# A minibinder against the aromatic face of RfaY

A tryptophan, the only one in the target sequence, sits at one edge of a helical surface rich in phenylalanine and tyrosine. The target is lipopolysaccharide core heptose(II) kinase RfaY from Helicobacter sp. UBA3407, possibly just one domain of it, and the binder is an 80-residue minibinder. Every structure and binding outcome here was computed, not measured.

Target: MLEYIEGECISNIILNDEIKTKIKAKVEELHRHNMVMGDIQTSNFILSHGEIRIIDCSGKYPNAYRKAEDRFNLWNRLGIAPTTTDFYCFLVSYEKFLKQQIRLLKRKILYKINPLHLAK

Starting binder: MSLLEKIKKRAESTGLLSPELLLFLRFFYFFEEVYRRGGERQRKKLRFYIEYAEYVAEQYLREREREREREKKKKKKKKK

Modelled complex:
């Protein structure tokens, strides 16, 4: 049986503190059931009758690192501060900063090789 | 003084500076220097990552402080 999820996608609304709290609670609920979201972005949440519904979850095997990635993405993409913090949050924070630093370094190197392309 | 330095000092003074937290703070002190030395464009792109690191370190220390207080309360209840 296919069920329609009635409601408004949160990408179409301004996220106030009440909505952010409900999104965080829903993701925390997912983690308590040993699942991970994986793709945290506004298009994967629906606000229906005052409740948050998740449209799409990762099929990836859950583990503490991937749960910590969900917490990082709540912060990074939705401006939501996670409540749970553990050693895996440290590892994710380190990985994401390092990846961004490497990305910035690659752009600097590419600019030296082809400055006209990157100057835009 | 950076927030990460403040967190380190608070953890040292309360005896809650675990090896995990110390390692994290040491690496992020280096990344914080990279952030501080960067130009405006680089700082804008790294800002959320630095702020997240600060938040996570602060909350980790606060949770360890809360755990210590809970254990003290359990010990008081056993004596009664």
């Amino acid at each position: 049986m296919l069920e329609y999820i009635e409601g408004e996608c949160i990408s179409n609304i301004i996220l106030n503190d009440e909505i952010k709290t409900k999104i965080k609670a829903k993701v925390e609920e997912l983690h308590r059931h040993n699942m991970v979201m994986g793709d945290i972005q506004t298009s994967n949440f629906i606000l229906s009758h005052g409740e948050i519904r998740i449209i799409d979850c990762s099929g990836k095997y859950p583990n503490a690192y991937r749960k910590a990635e969900d917490r990082f993405n709540l912060w990074n993409r939705l401006g939501i501060a996670p409540t749970t913090t553990d050693f895996y949050c440290f590892l994710v924070s380190y990985e994401k900063f390092l990846k961004q630093q490497i990305r910035l370094l690659k752009r600097k190197i590419l600019y030296k090789i082809n400055p006209l392309h990157l100057a835009k | 003084m950076s927030l990460l330095e403040k967190i380190k000092k608070r953890a040292e003074s309360t005896g809650l500076l675990s090896p995990e937290l110390l390692l994290f703070l040491r690496f992020f002190y280096f990344f914080e220097e990279v952030y501080r030395r960067g130009g405006e464009r680089q700082r804008k792109k790294l800002r959320f990552y630095i702020e997240y690191a600060e938040y996570v370190a602060e909350q980790y220390l606060r949770e360890r402080e809360r755990e210590r207080e809970r254990e003290k309360k359990k010990k008081k209840k056993k004596k009664k």

Binder helix 2 initially laid F24, F27, F28 and F31 along the target's F90, S93, Y94 and F97. Helix 3 ran alongside, from target Q101 and L104, past F72 and W75, to the loop carrying P82 and T85. Each trial was compared with its parent, the best design up to that point.

## Trial 1: F48R/Y49D

The F48R/Y49D variant's predicted affinity decreased. On helix 3, Y49 had rested against target F72, K96, F97 and Q100; aspartate kept only F72 and hydrogen-bonded to N76. R48 formed hydrogen bonds with W75 and N76, which F48 had grazed. The new bonds apparently could not replace the lost aromatic surface.

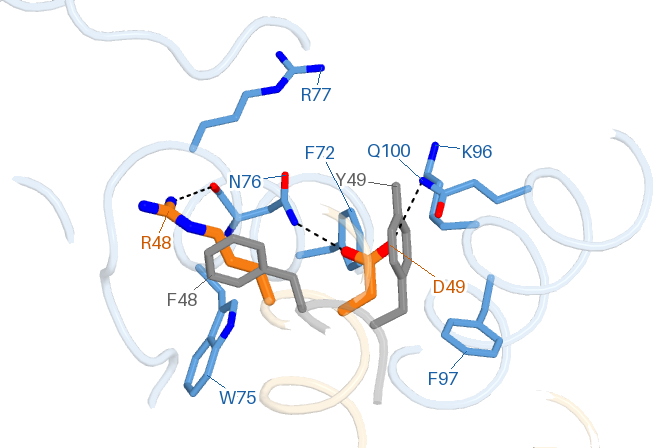
F48R/Y49D near target F72, W75, N76 and F97, with old side chains gray, new ones orange and target residues blue. These views use one predicted model apiece and draw its polar contacts as dashes; some don't hold up in repeat predictions, and the text doesn't count them.

## Trial 2: Y49D/E51M

The modelled interaction of Y49D/E51M was far weaker than the parent's. No reliable pose emerged. E51 had only brushed target W75, so I suspect the loss of Y49's broad contact, although neither substitution was tested alone.

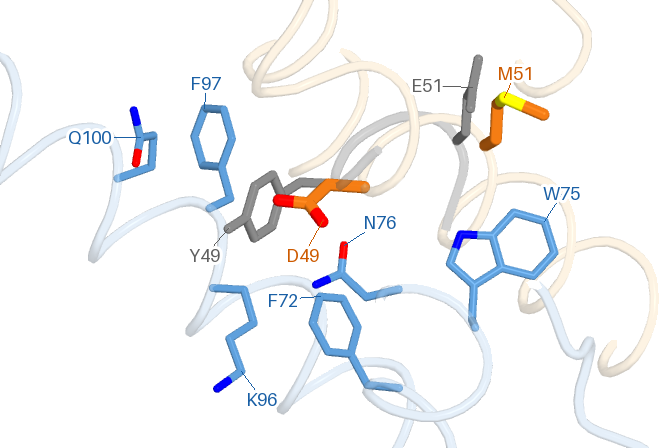
Y49D/E51M with target F72, W75, K96 and F97.

## Trial 3: F31L/Y60L

Predicted binding after F31L/Y60L deteriorated sharply. F31 had met target Y94 and F97, while Y60 lay against D86 and F90 with a backbone hydrogen bond to T85. The variant could not be placed confidently, perhaps because leucine lacks a ring's reach and flat face.

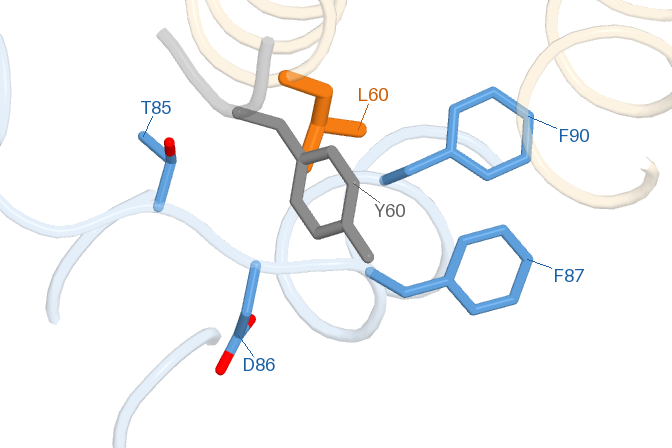
Y60L beside target T85, D86, F87 and F90.

## Trial 4: Q42R

The Q42R variant's computed affinity increased greatly, making it the new parent. On helix 3, glutamine had hydrogen-bonded to target Q101, which arginine hardly touched, so the local contacts do not explain the gain.

Helix 2 seemed to settle differently: F24 gained packing and a backbone hydrogen bond with target Y94, and F27 reached F97. Meanwhile F31 lost target Y94, K45 lost L104 and L46 lost Q100.

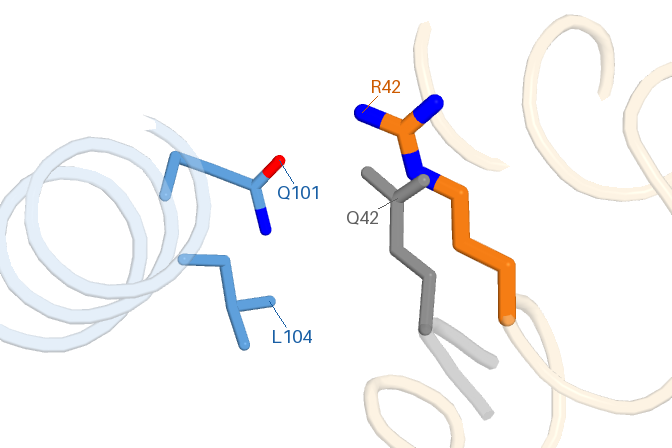
Q42R with target Q101 and L104.

## Trial 5: L21R/Y52R

The interaction predicted for L21R/Y52R lost much of the parent's strength. Y52 had nestled among target F72, W75 and P82, while L21 skimmed F90. Charged side chains probably suit these nonpolar surroundings poorly, but no dependable pose was available to show it.

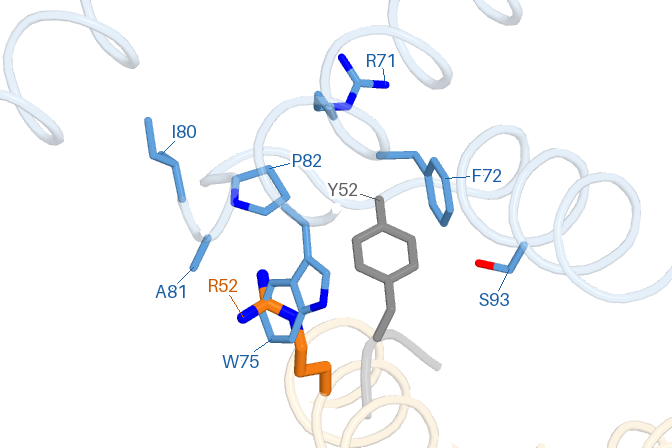
Y52R laid onto the parent's pose, near target F72, W75 and P82.

## Trial 6: L21S/F31Y

Modelled binding after L21S/F31Y fell steeply. Serine gave up leucine's light touch on target F90, while Y31 still met F97. Between them on helix 2, F24 lost target S93 and its hydrogen bond to Y94, and F27 lost F97, suggesting a disturbed fit.

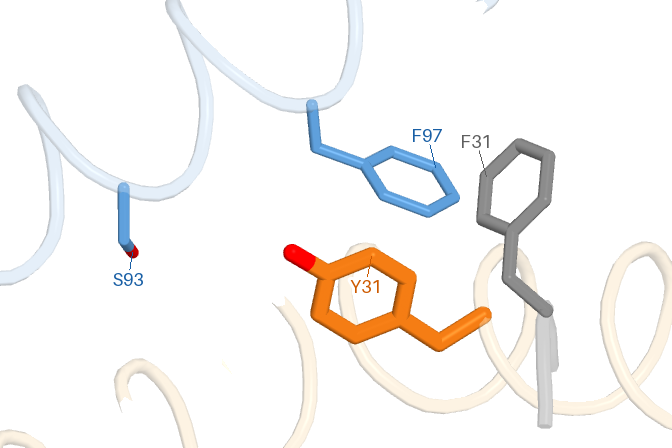
F31Y beside target S93 and F97.

## Trial 7: V56T/Q59A

The V56T/Q59A variant's expected affinity dropped substantially. V56 had contacted target C89 and F90; threonine kept F90 but exchanged C89 for T85, which A59 also still touched. A hydroxyl may be unwelcome in valine's greasy niche, though F27 also lost target F97 and L98.

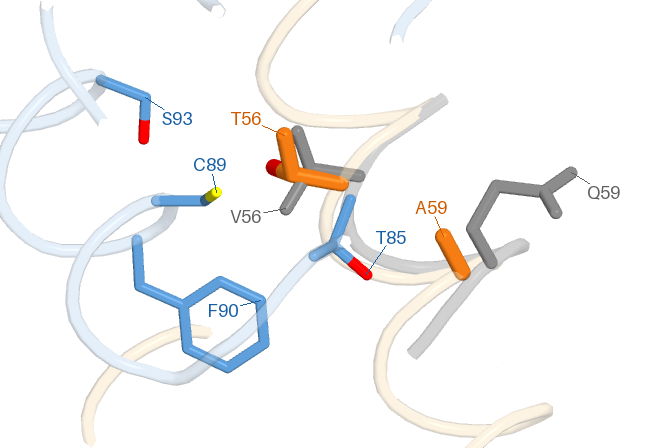
V56T/Q59A with target T85, C89, F90 and S93.

## Trial 8: Y52F

The computed interaction of Y52F was much weaker than the parent's. Removing just the hydroxyl from the ring beside target F72, W75 and P82 left no trustworthy pose. That hydroxyl may have a polar role: Y52 hydrogen-bonded to the F72 backbone in the starting design, although not in this parent.

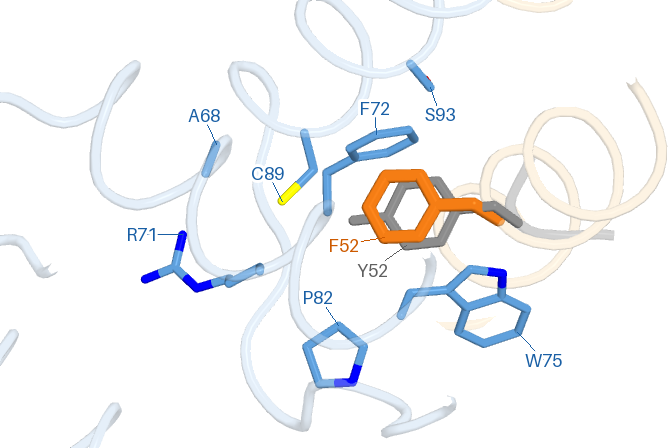
Y52F among target R71, F72, W75 and P82.

## Trial 9: F24M

Predicted binding after F24M worsened greatly. Phenylalanine had spanned target F90, S93 and Y94, whereas methionine met F87 and F90. Binder F27 and F28 also picked up F90, as though helix 2 had slid without the rigid ring to locate it.

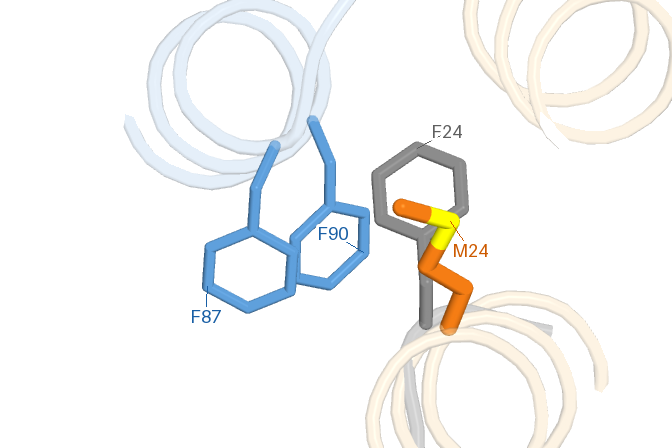
F24M near target F87 and F90, with the old binder laid onto the new pose.

## Trial 10: Y35R/Y60F

The Y35R/Y60F variant's modelled affinity decreased sharply. R35 lost the hydrogen bond Y35 had made to target Q101. F60 stayed against D86 and F90 but lacked the backbone bond to T85. Binder R41 also approached target R107, a potentially repulsive pairing.

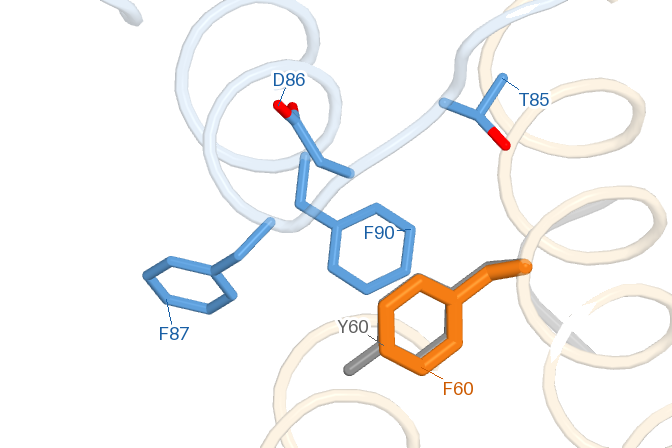
Y60F with target T85, D86, F87 and F90.

## Trial 11: F24E/R42V

The F24E/R42V interaction was predicted to be far weaker than the parent's. No convincing pose was found. Glutamate put a charge where a ring had lain against target F90 and Y94, a likely penalty, but the arginine near Q101 was removed too.

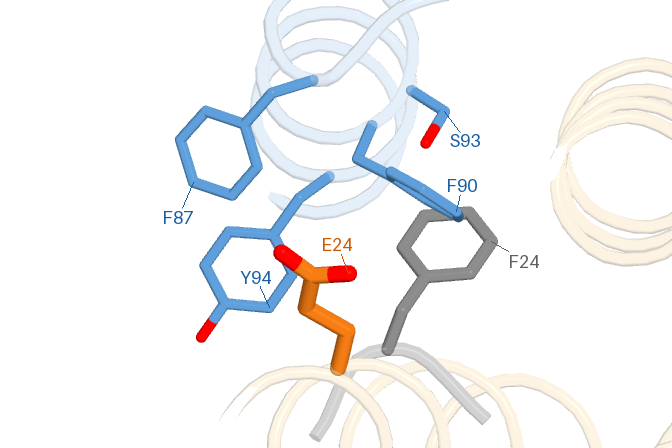
F24E beside target F87, F90, S93 and Y94.

## Trial 12: F27M

Computed binding after F27M deteriorated severely. F27 had bridged target Y94, F97 and L98; methionine held only Y94, and binder F24 lost S93 and Y94. Hydrophobicity alone seemed insufficient without the ring's breadth.

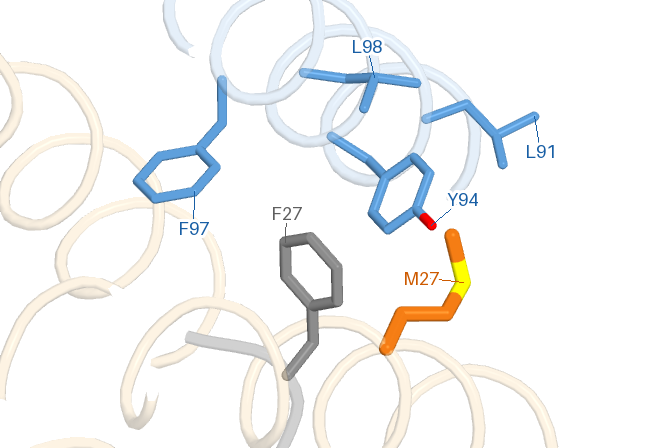
F27M with target L91, Y94, F97 and L98.

## Trial 13: E51H/Y60F

The E51H/Y60F variant's predicted affinity fell greatly. Histidine grazed target W75 much as glutamate had, while F60 kept F90 but lost D86 and the T85 backbone bond. That bond had now vanished in both Y60F variants, hinting that tyrosine helps position this stretch of helix 3.

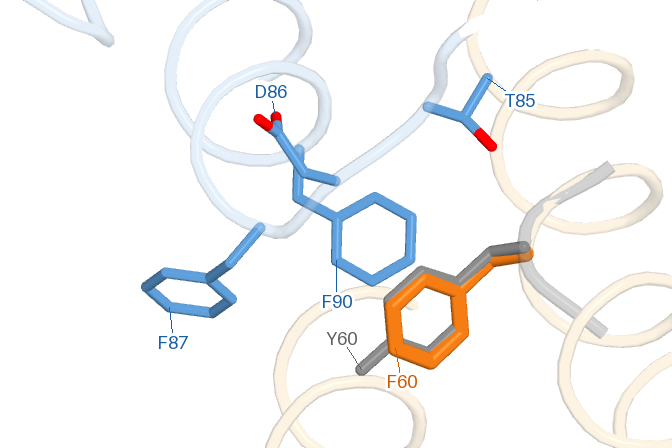
Y60F near target T85, D86 and F90.

## Trial 14: K45M/Q59Y

The modelled interaction of K45M/Q59Y fell far short of the parent's. K45 had made no stable target contact, and Q59 had leaned on T85. Tyrosine might crowd that target loop, but the pose was too uncertain to say.

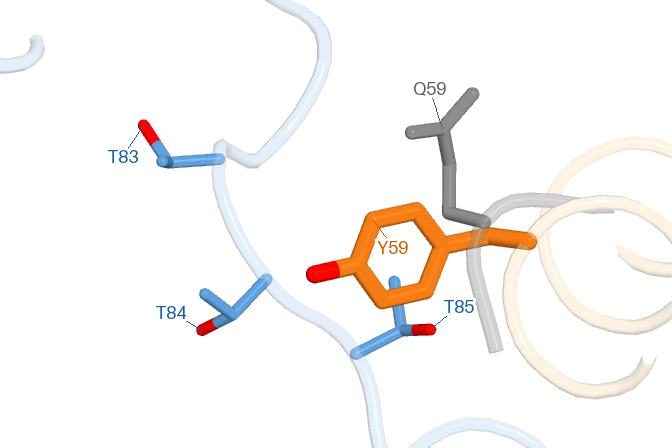
Q59Y beside target T83, T84 and T85.

## Trial 15: Q59G

Expected binding after Q59G deteriorated. Glycine traded glutamine's packing against target T85 for a backbone hydrogen bond to it. The lost surface, or glycine's tendency to loosen helices, could account for the decline.

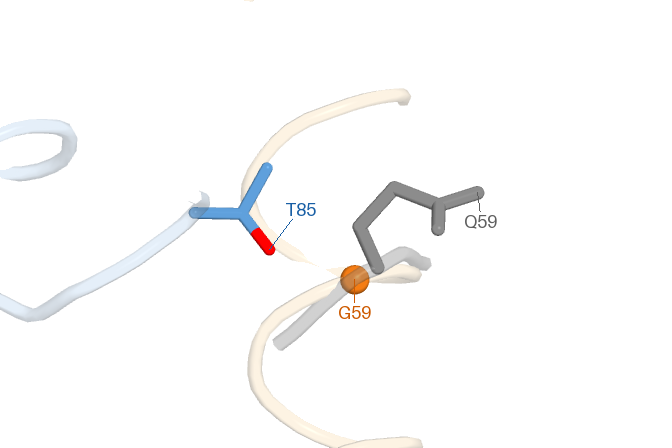
Q59G with target T85.

## Trial 16: E20V/K45M

The E20V/K45M variant's computed affinity decreased steeply. Valine kept glutamate's contact with target F87, and M45 newly reached Q100. However, F24 lost target S93 and its Y94 hydrogen bond, and F28 lost Y94. Extra hydrophobicity at the margins apparently could not offset this poorer fit.

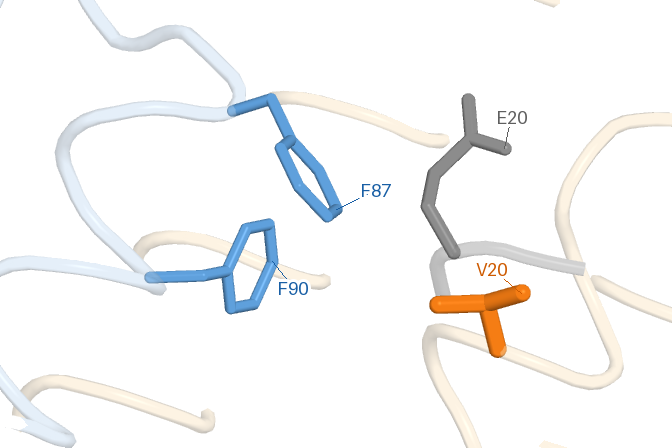
E20V beside target F87 and F90.

## Trial 17: F27Q

The predicted interaction of F27Q was far weaker than the parent's. Like methionine, glutamine retained target Y94 but gave up F97 and L98, and binder F24 again lost Y94. Polar and nonpolar chains faring alike suggests that the ring's shape mattered.

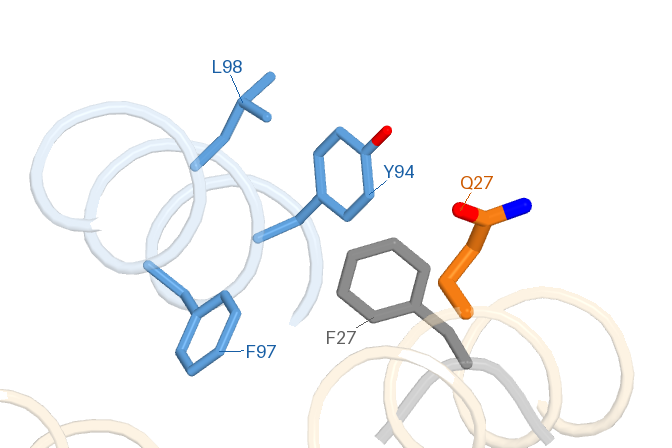
F27Q with target Y94, F97 and L98.

## Trial 18: L23A/K74P

Modelled binding after L23A/K74P improved, and both substitutions were kept. On helix 2, alanine brushed target Y94 as leucine had, while binder position 74, in a loop, made no lasting contact either way. Y52 regained its hydrogen bond to the target's F72 backbone, which may have helped, but neither substitution's own contacts explain the gain.

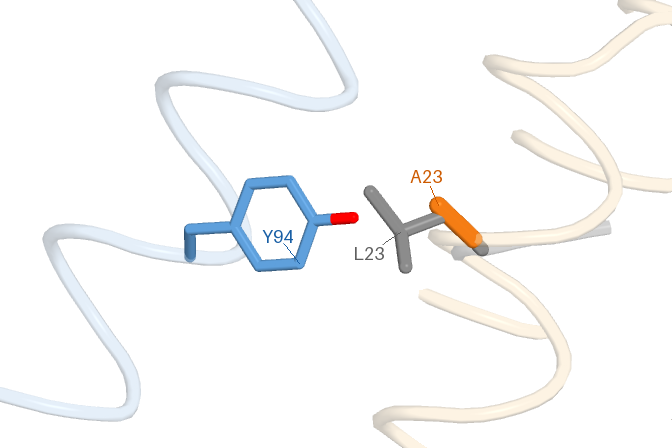
L23A beside target Y94.

## The final design

The best design overall carried L23A/Q42R/K74P. Its interface was confidently modelled, and its predicted binding far exceeded that of the starting design.

Final binder: MSLLEKIKKRAESTGLLSPELLAFLRFFYFFEEVYRRGGERRRKKLRFYIEYAEYVAEQYLREREREREREKKPKKKKKK

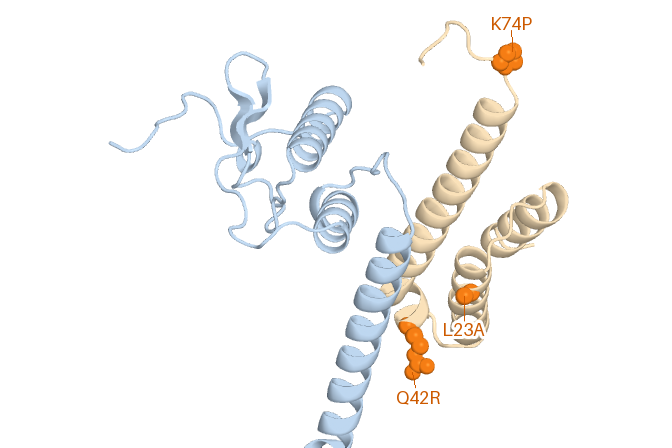
The final complex, with the target pale blue, the binder pale orange and side chains that differ from the start as orange spheres.

## What this target wants

The predictions favor aromatic rings along the target's F90, Y94, F97 and L98. Single substitutions support phenylalanine at binder positions 24 and 27, flanked by F28 and F31. They also support tyrosine, hydroxyl included, at 52 against target F72, W75 and P82, and glutamine over glycine at 59 beside T85.

Evidence from paired substitutions is less direct, but favors keeping binder Y49 between target F72 and F97, nonpolar V56 against C89 and F90, Y60 by the T85 loop, and Y35 near Q101.

At the periphery, the models prefer arginine at binder position 42 and the L23A/K74P pair, for unclear reasons. R42 and K45 ended up near target K108 and R107, respectively, so more positive charge there deserves caution. Above all, the predictions argue against replacing the central rings with flexible or charged side chains, even when new contacts appear in exchange.